# Side-chain swaps in a minibinder against a bacterial DUF302 protein

The starting design is a 66-residue minibinder that lays its first and third helices against a largely helical site on a bacterial DUF302 domain-containing protein.

Target sequence: MEVAQDIVKKIFTGINFKDILNDLIKEIEMRNYMITRISNIDNILDRSNSGTGTDVKFRYYKIVEFCNLESCSQIISSNLLAGVFMPVKFVVYQPAGEDQIFISFLRPTAFARLFNSKKMIRIAKILEQDMHEVLEEIIF

Starting binder: NELEEVKKIKKKHQEDSVKLTREIRSDPELAELLKTDEGKGAYNRLKKGQFKVLDFLREMQRILEQ

Computed backbone of the complex, before any changes:
Amino acid sequence: MEVAQDIVKKIFTGINFKDILNDLIKEIEMRNYMITRISNIDNILDRSNSGTGTDVKFRYYKIVEFCNLESCSQIISSNLLAGVFMPVKFVVYQPAGEDQIFISFLRPTAFARLFNSKKMIRIAKILEQDMHEVLEEIIF
Amino acid sequence: NELEEVKKIKKKHQEDSVKLTREIRSDPELAELLKTDEGKGAYNRLKKGQFKVLDFLREMQRILEQ
């Protein structure tokens, strides 16, 4: 697994963070996925910060986890260890002092190769294409 | 019941919308126009339901004729 090949990153400009997060969620749900969790990493650091948050490298940092019954159940039943990578997720963040917003994800085909399963790779390709479409449909 | 019917109609509409966006993006001429600000605007109107498919195609043709 290599960062440059296996982690997809897309850069967005001219949109505020709230709007891009809402558009991301909409495009995920339109493809019959369910949002299983949104982790507000930015809020966690704020609540635990006693005034030393000046070292924080980001203004916003959220993790959007999602799956659908078909892909989740088929990947995990191919190998129970695949739950280490499921549900799949987008990471949405804005570096401190920057106007650019980033959305990134680990390619499902990158982790599917670990399990030596043609079925898992086939499902991972479909899931990966949907994740690419989601990012492509966020338009400004 | 009526609630379950509304959910089925909404799900069908979402599926049709995704299929339409895939068709638009697979058309080389339309996909190229979507790289322009005007093309993106027309596409966004289509996705928000402000344009029907015919309205969208008319606007894409107008942009192409510039």
């Amino acid at each position: 697994m290599e960062v440059a090949q296996d982690i997809v990153k897309k850069i967005f400009t001219g949109i505020n963070f709230k709007d891009i997060l809402n558009d991301l969620i909409k495009e995920i749900e339109m493809r019959n996925y369910m949002i299983t969790r949104i982790s507000n990493i930015d809020n966690i650091l704020d609540r635990s910060n006693s005034g030393t948050g000046t070292d924080v490298k980001f203004r916003y940092y959220k993790i959007v986890e999602f799956c659908n019954l078909e892909s989740c159940s088929q990947i995990i039943s191919s190998n129970l260890l695949a739950g280490v990578f499921m549900p799949v997720k987008f990471v949405v963040y804005q570096p401190a002092g920057e106007d650019q917003i980033f959305i990134s994800f680990l390619r499902p085909t990158a982790f599917a190769r670990l399990f030596n399963s043609k079925k898992m790779i086939r499902i991972a390709k479909i899931l990966e294409q949907d994740m690419h479409e989601v990012l492509e449909e966020i338009i400004f | 019941n009526e609630l379950e019917e509304v959910k089925k109609i909404k799900k069908k509409h979402q599926e049709d919308s995704v299929k339409l966006t895939r068709e638009i993006r697979s058309d080389p001429e339309l996909a190229e126009l979507l790289k322009t600000d005007e093309g993106k605007g027309a596409y966004n109107r289509l996705k928000k339901g402000q344009f029907k498919v015919l309205d969208f195609l008319r606007e894409m043709q107008r942009i192409l004729e510039q």

From helix 1, Val18 rests against target Met30 and Arg31, while Thr21, Arg22 and Arg25 face the target's acidic Asp130, Glu133, Glu136 and Glu137. From helix 3, Lys40, Tyr43 and Lys47 together cover target Glu27, Glu137 and Ile139. Residues belong to the binder unless identified as the target's. All structures and binding effects are computed predictions, not measurements.

## The two contact helices

The first mutant, Val18→Leu, enlarges the side chain lying against target Met30 and Arg31. In this variant, predicted recognition of the target is intact. Leucine keeps the same partners, suggesting room for an extra carbon. The starting design remains the incumbent, the best design so far and the parent of each new mutant.

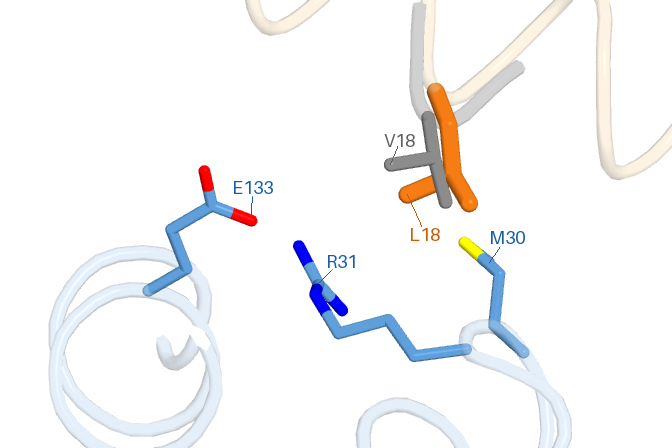
Val18→Leu beside target Met30, Arg31 and Glu133, with the old side chain gray, the new one orange and target residues blue. The close-ups each come from a single predicted structure, whose polar contacts are dashed; the text goes by what most predictions agree on, which may be fewer bonds.

Gln50→Ala shortens a helix 3 residue with no lasting target contact. With this swap, the binder is predicted to grip about the same, and it is not kept. Alanine finds no partner either, so the amide seems dispensable.

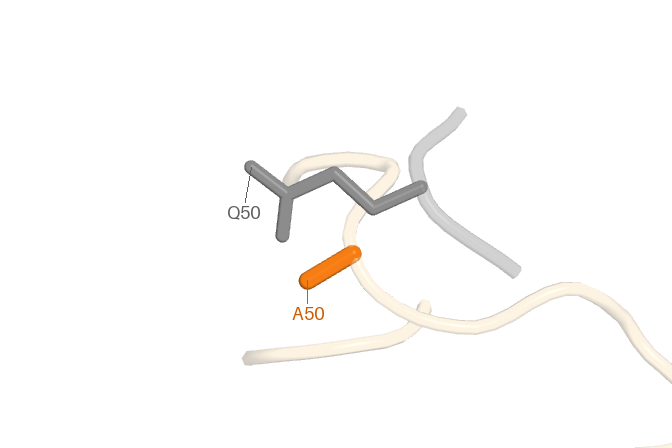
Gln50→Ala, with no target residue near enough to draw.

Arg25→Asp reverses a charge that pairs with target Glu136 and Glu137; the arginine also lies against that Glu136 and hydrogen-bonds to its backbone. Once the swap is made, the binder is expected to grip far more loosely than the incumbent. No reliable bound arrangement emerges, plausibly because repulsion replaces attraction.

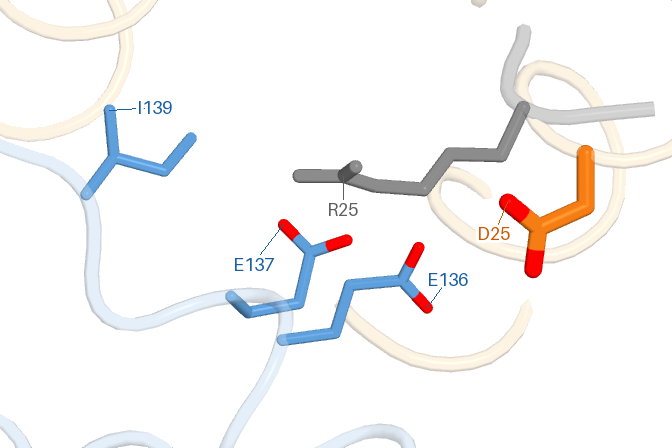
Arg25→Asp overlaid on the earlier design's pose, with target Glu136, Glu137 and Ile139.

Lys11→Asn alters a helix 1 residue that only grazes target Asn32. Against the incumbent, it likely loses heavily on predicted binding. Its placement is uncertain, and so faint an original contact does not explain the loss. Asparagine's poor fit to helices may contribute.

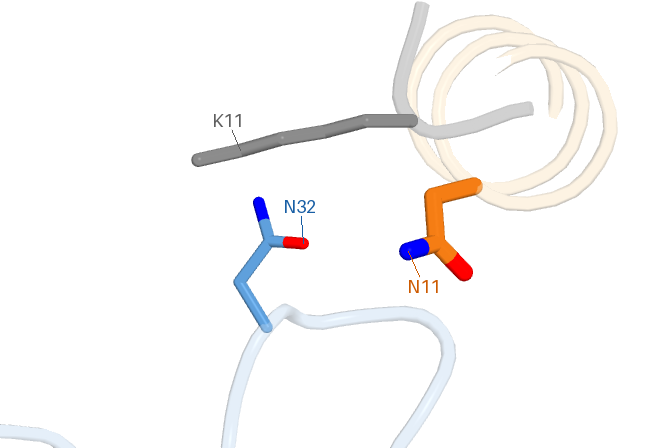
Lys11→Asn beside target Asn32.

Lys11→Arg + Lys40→Arg keeps both charges, at positions that respectively brush target Asn32 and lean on target Ile139. Carrying these swaps, the modelled complex appears far less stable than the incumbent. The binder finds no convincing position. The bulkier guanidinium groups may fit poorly, but neither swap can be singled out.

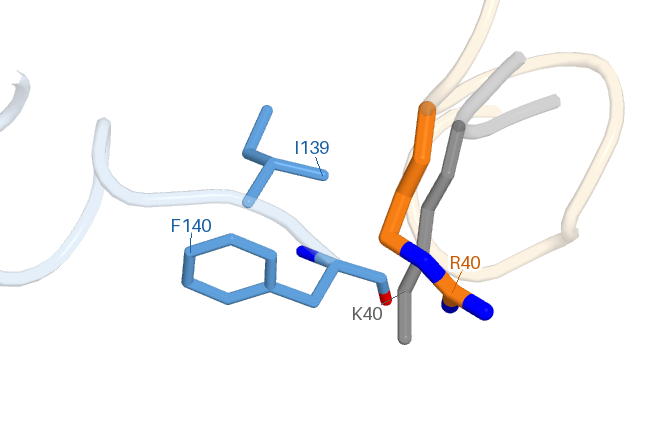
Lys40→Arg overlaid on the earlier design's pose, with target Ile139 and Phe140.

## The middle of helix 1

Val18→Ala + Arg22→Lys changes both the contact with target Met30 and Arg31 and the residue salt-bridged to target Asp130 and Glu133. With both swaps present, the binder's hold is predicted to loosen sharply. No dependable contacts can be assigned, though reduced packing and altered charge geometry are both possible causes.

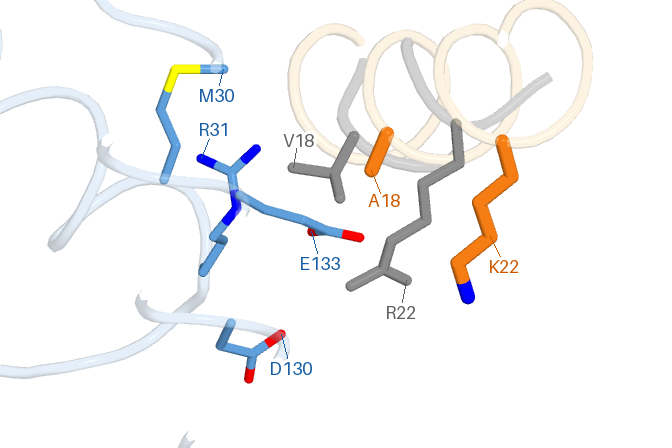
Val18→Ala + Arg22→Lys overlaid on the earlier design's pose, with target Met30, Arg31, Asp130 and Glu133.

Gln14→Arg + Arg22→Lys alters the same salt-bridging arginine, along with a glutamine that skims target Glu29, Met30 and Asn32. In this mutant, predicted recognition is far poorer, and the bound geometry is unresolved. Lysine at 22 is common to both double mutants, but the accompanying swaps could account for either loss.

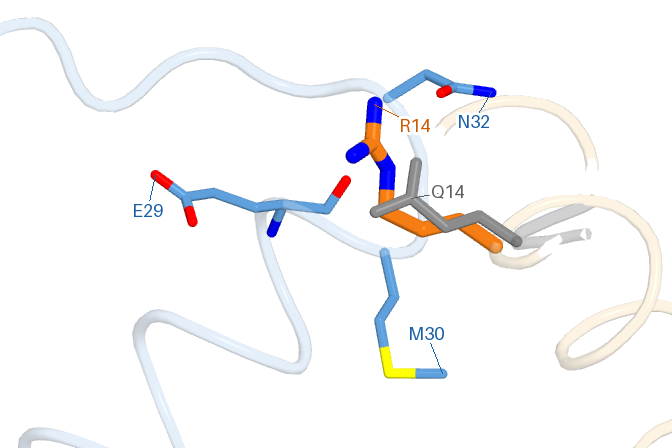
Gln14→Arg beside target Glu29, Met30 and Asn32.

Val18→Ala alone trims the side chain against target Met30 and Arg31. With it, the binder is predicted to grip far worse and has no well-defined placement. Since leucine is tolerated, this position probably needs more nonpolar bulk than a methyl group supplies. The swap could by itself explain the earlier loss with Val18→Ala + Arg22→Lys.

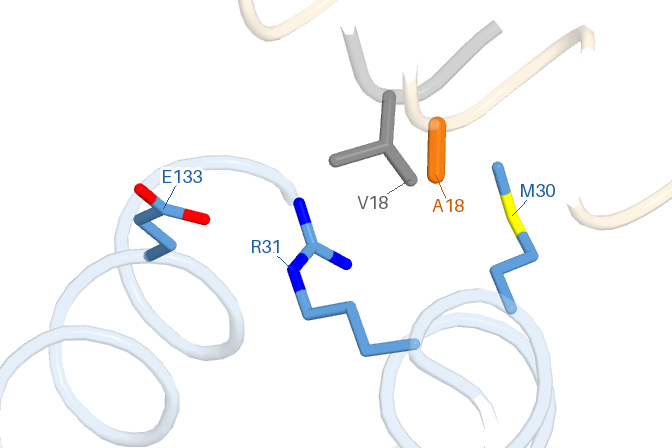
Val18→Ala beside target Met30, Arg31 and Glu133.

Arg22→Asn puts a neutral amide in place of the partner of target Asp130 and Glu133. Once it is made, the binder is expected to grip far more loosely than the incumbent. No trustworthy complex results, probably because asparagine has neither the charge nor the reach to pair with those carboxylates.

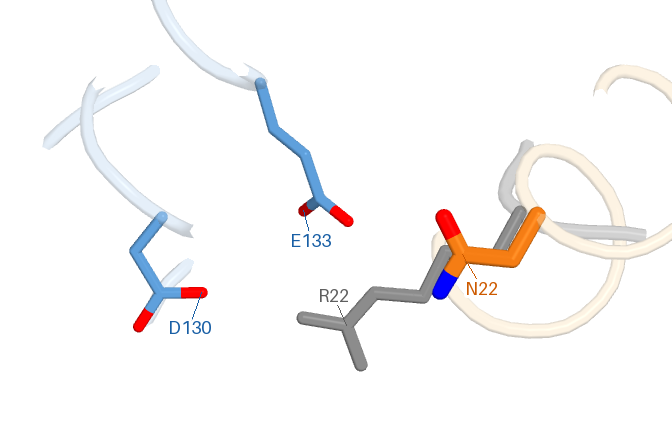
Arg22→Asn overlaid on the earlier design's pose, with target Asp130 and Glu133.

Val18→Gln + Thr21→Arg replaces the valine on target Met30 and Arg31 and the threonine on target Glu137. Against the incumbent, the pair likely loses on predicted binding. Gln18 hydrogen-bonds to the backbone of target Met30, while Arg21 lies against that methionine and forms salt bridges with target Glu27 and Glu137. Lys40 gains contact with target Phe140, but Arg22 and Lys47 lose their bridges to target Asp130 and Glu137, respectively, and Arg25 loses its backbone hydrogen bond. The new interactions may displace established ones more than they add to them.

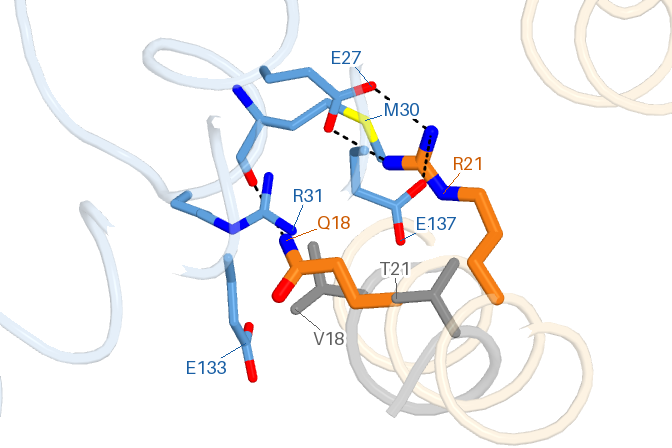
Val18→Gln + Thr21→Arg among target Glu27, Met30, Arg31, Glu133 and Glu137.

## Helix 3 and the neighboring face of helix 1

Gly49→Ala adds a methyl group at a helix 3 position with no persistent target contact. Carrying it, the modelled complex appears far more stable than the incumbent, and this mutant takes its place. Ala49 has no steady partner either, but Gln14 now hydrogen-bonds to the backbone of target Glu29 and rests on target Asn32, while Ser17 meets target Met30. Alanine favors helices more than glycine does, so it may steady the fold and help seat helix 1.

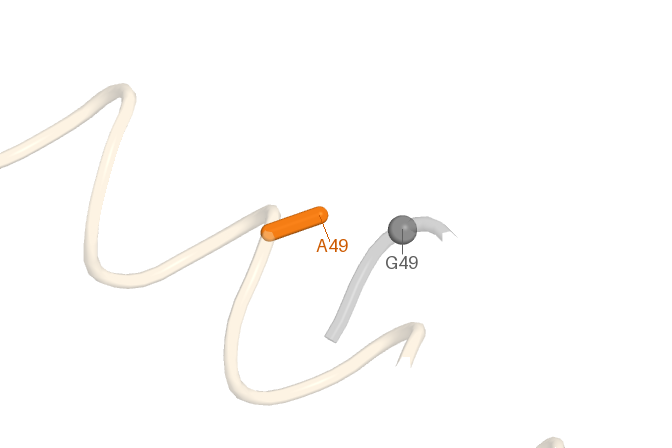
Gly49→Ala, with no target residue near enough to draw.

In the new incumbent, Arg25 engages target Glu137 and the backbone of target Glu136, while Phe51 covers target Lys26, Glu27 and Met30. Provided Arg25→Asn + Phe51→Ser is present, the binder's hold is predicted to loosen greatly. Asn25 offers target Glu137 only a hydrogen bond, Ser51 scarcely reaches the target, and Lys48 loses its salt bridge to target Asp23. Losing the arginine is a plausible cause, given Arg25→Asp, although the two swaps are not separated here.

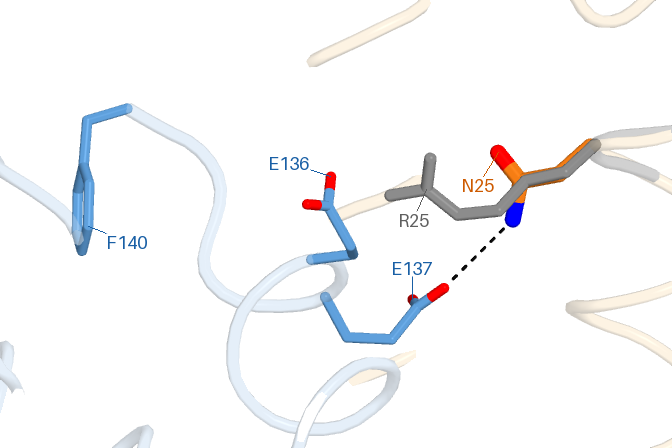
Arg25→Asn beside target Glu136, Glu137 and Phe140.

Lys11→Leu + Val18→Leu changes a lysine that now lacks a regular partner and the valine on target Met30 and Arg31. In this mutant, predicted recognition is better, and both swaps join Ala49 in the incumbent. Leu11 brushes target Asn32 and Leu18 keeps the valine's partners. The gain comes despite like charges drawing close, Arg22 to target Arg31 and Asp55 to target Glu29. Leucine's preference for helices may help. Val18→Leu alone ties in the starting design, which hints at a role for Leu11 or the combination without establishing either.

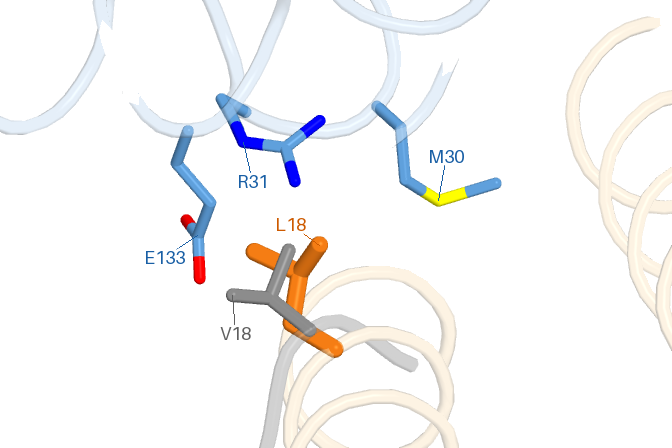
Val18→Leu beside target Met30, Arg31 and Glu133.

## The aromatic residues of helix 3

Phe51→Asn removes the ring lying across target Lys26, Glu27 and Met30. With this swap, the binder is predicted to grip about the same, and the incumbent stands. Asn51 retains contact only with target Lys26, suggesting that the ring's broader coverage is not essential.

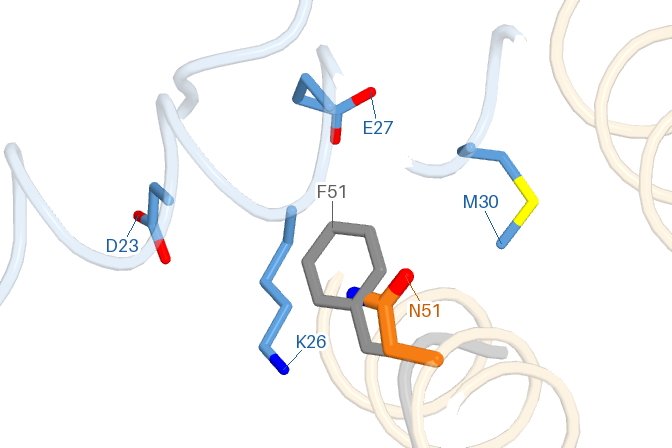
Phe51→Asn beside target Asp23, Lys26, Glu27 and Met30.

Asn44→Asp + Phe51→Gly removes the same ring and adds a charge where asparagine lightly touches target Phe140. Once both are made, the binder is expected to grip more loosely than the incumbent. Asp44 has no lasting contact and Gly51 only grazes target Met30, though Gln14 gains a hydrogen bond to target Asn32. Glycine may weaken the helix, or the added carboxylate may suit this acidic surface poorly.

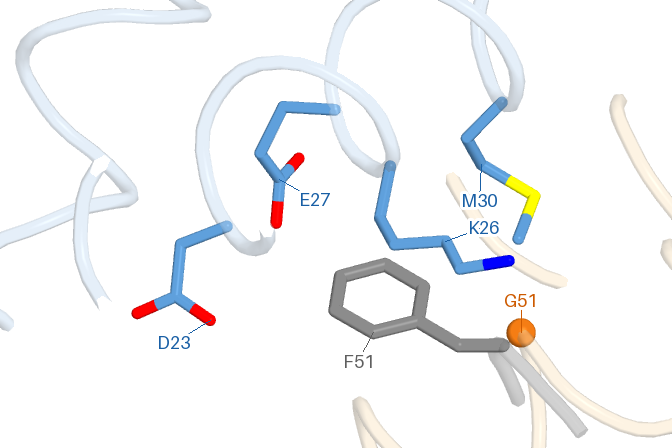
Phe51→Gly beside target Asp23, Lys26, Glu27 and Met30.

Tyr43→Arg + Phe51→Val replaces that ring again, along with a tyrosine that hydrogen-bonds to target Glu137 and nestles against it and target Phe140. Carrying both, the modelled complex appears less stable than the incumbent. Arg43 pairs with target Glu137 and touches target Ile139, while Val51 meets only target Lys26. Lys47 loses its bridge to target Glu137, and Leu18 leaves target Met30. Because position 51 tolerates asparagine, suspicion falls on Arg43 competing with Lys47, but valine could also contribute.

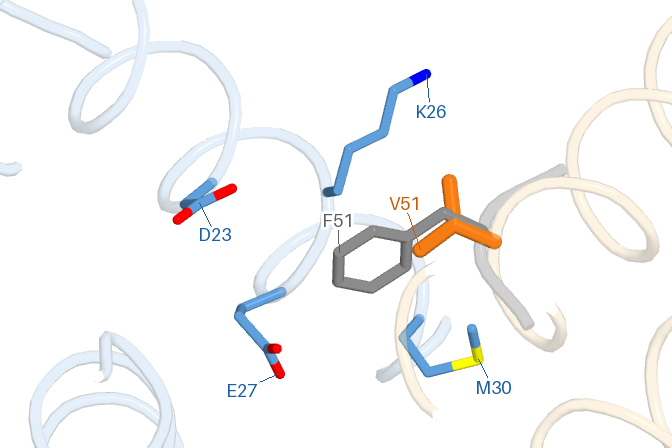
Phe51→Val beside target Asp23, Lys26, Glu27 and Met30.

## The whole interface

The best design is Lys11→Leu + Val18→Leu + Gly49→Ala. It is predicted to bind far better than the starting design, and its interface is modelled with confidence.

Final binder: NELEEVKKIKLKHQEDSLKLTREIRSDPELAELLKTDEGKGAYNRLKKAQFKVLDFLREMQRILEQ

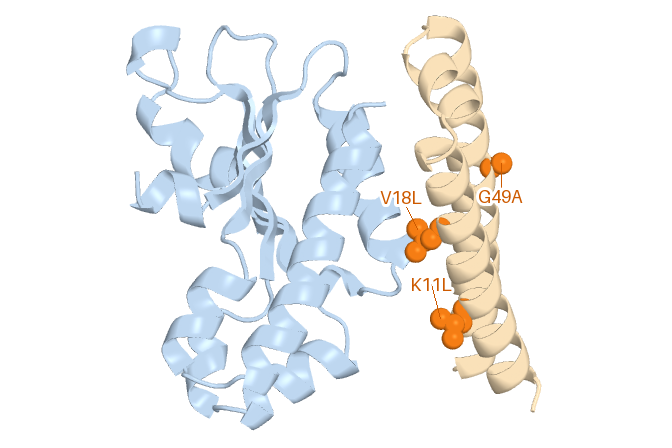
The final complex, with the target pale blue, the binder pale orange and side chains that differ from the start as orange spheres.

The predictions favor long, positively charged side chains facing the target's acids: Arg22 at target Glu133, Arg25 at target Glu137, and Lys47 between target Glu27 and Glu137. They also favor valine or leucine at 18 against target Met30 and Arg31, and probably Tyr43 against target Glu137 and Phe140. Away from the main contacts, helix-forming residues are preferred, most clearly alanine at 49 and, together with Leu18, leucine at 11. Position 51 accepts either phenylalanine or asparagine.

The same predictions argue against short neutral or acidic replacements for Arg22 and Arg25, alanine at 18, asparagine at 11 and glycine at 49. Extra arginines, tried only in double mutants, bring no predicted gain, so the placement of positive charge seems to matter more than its amount.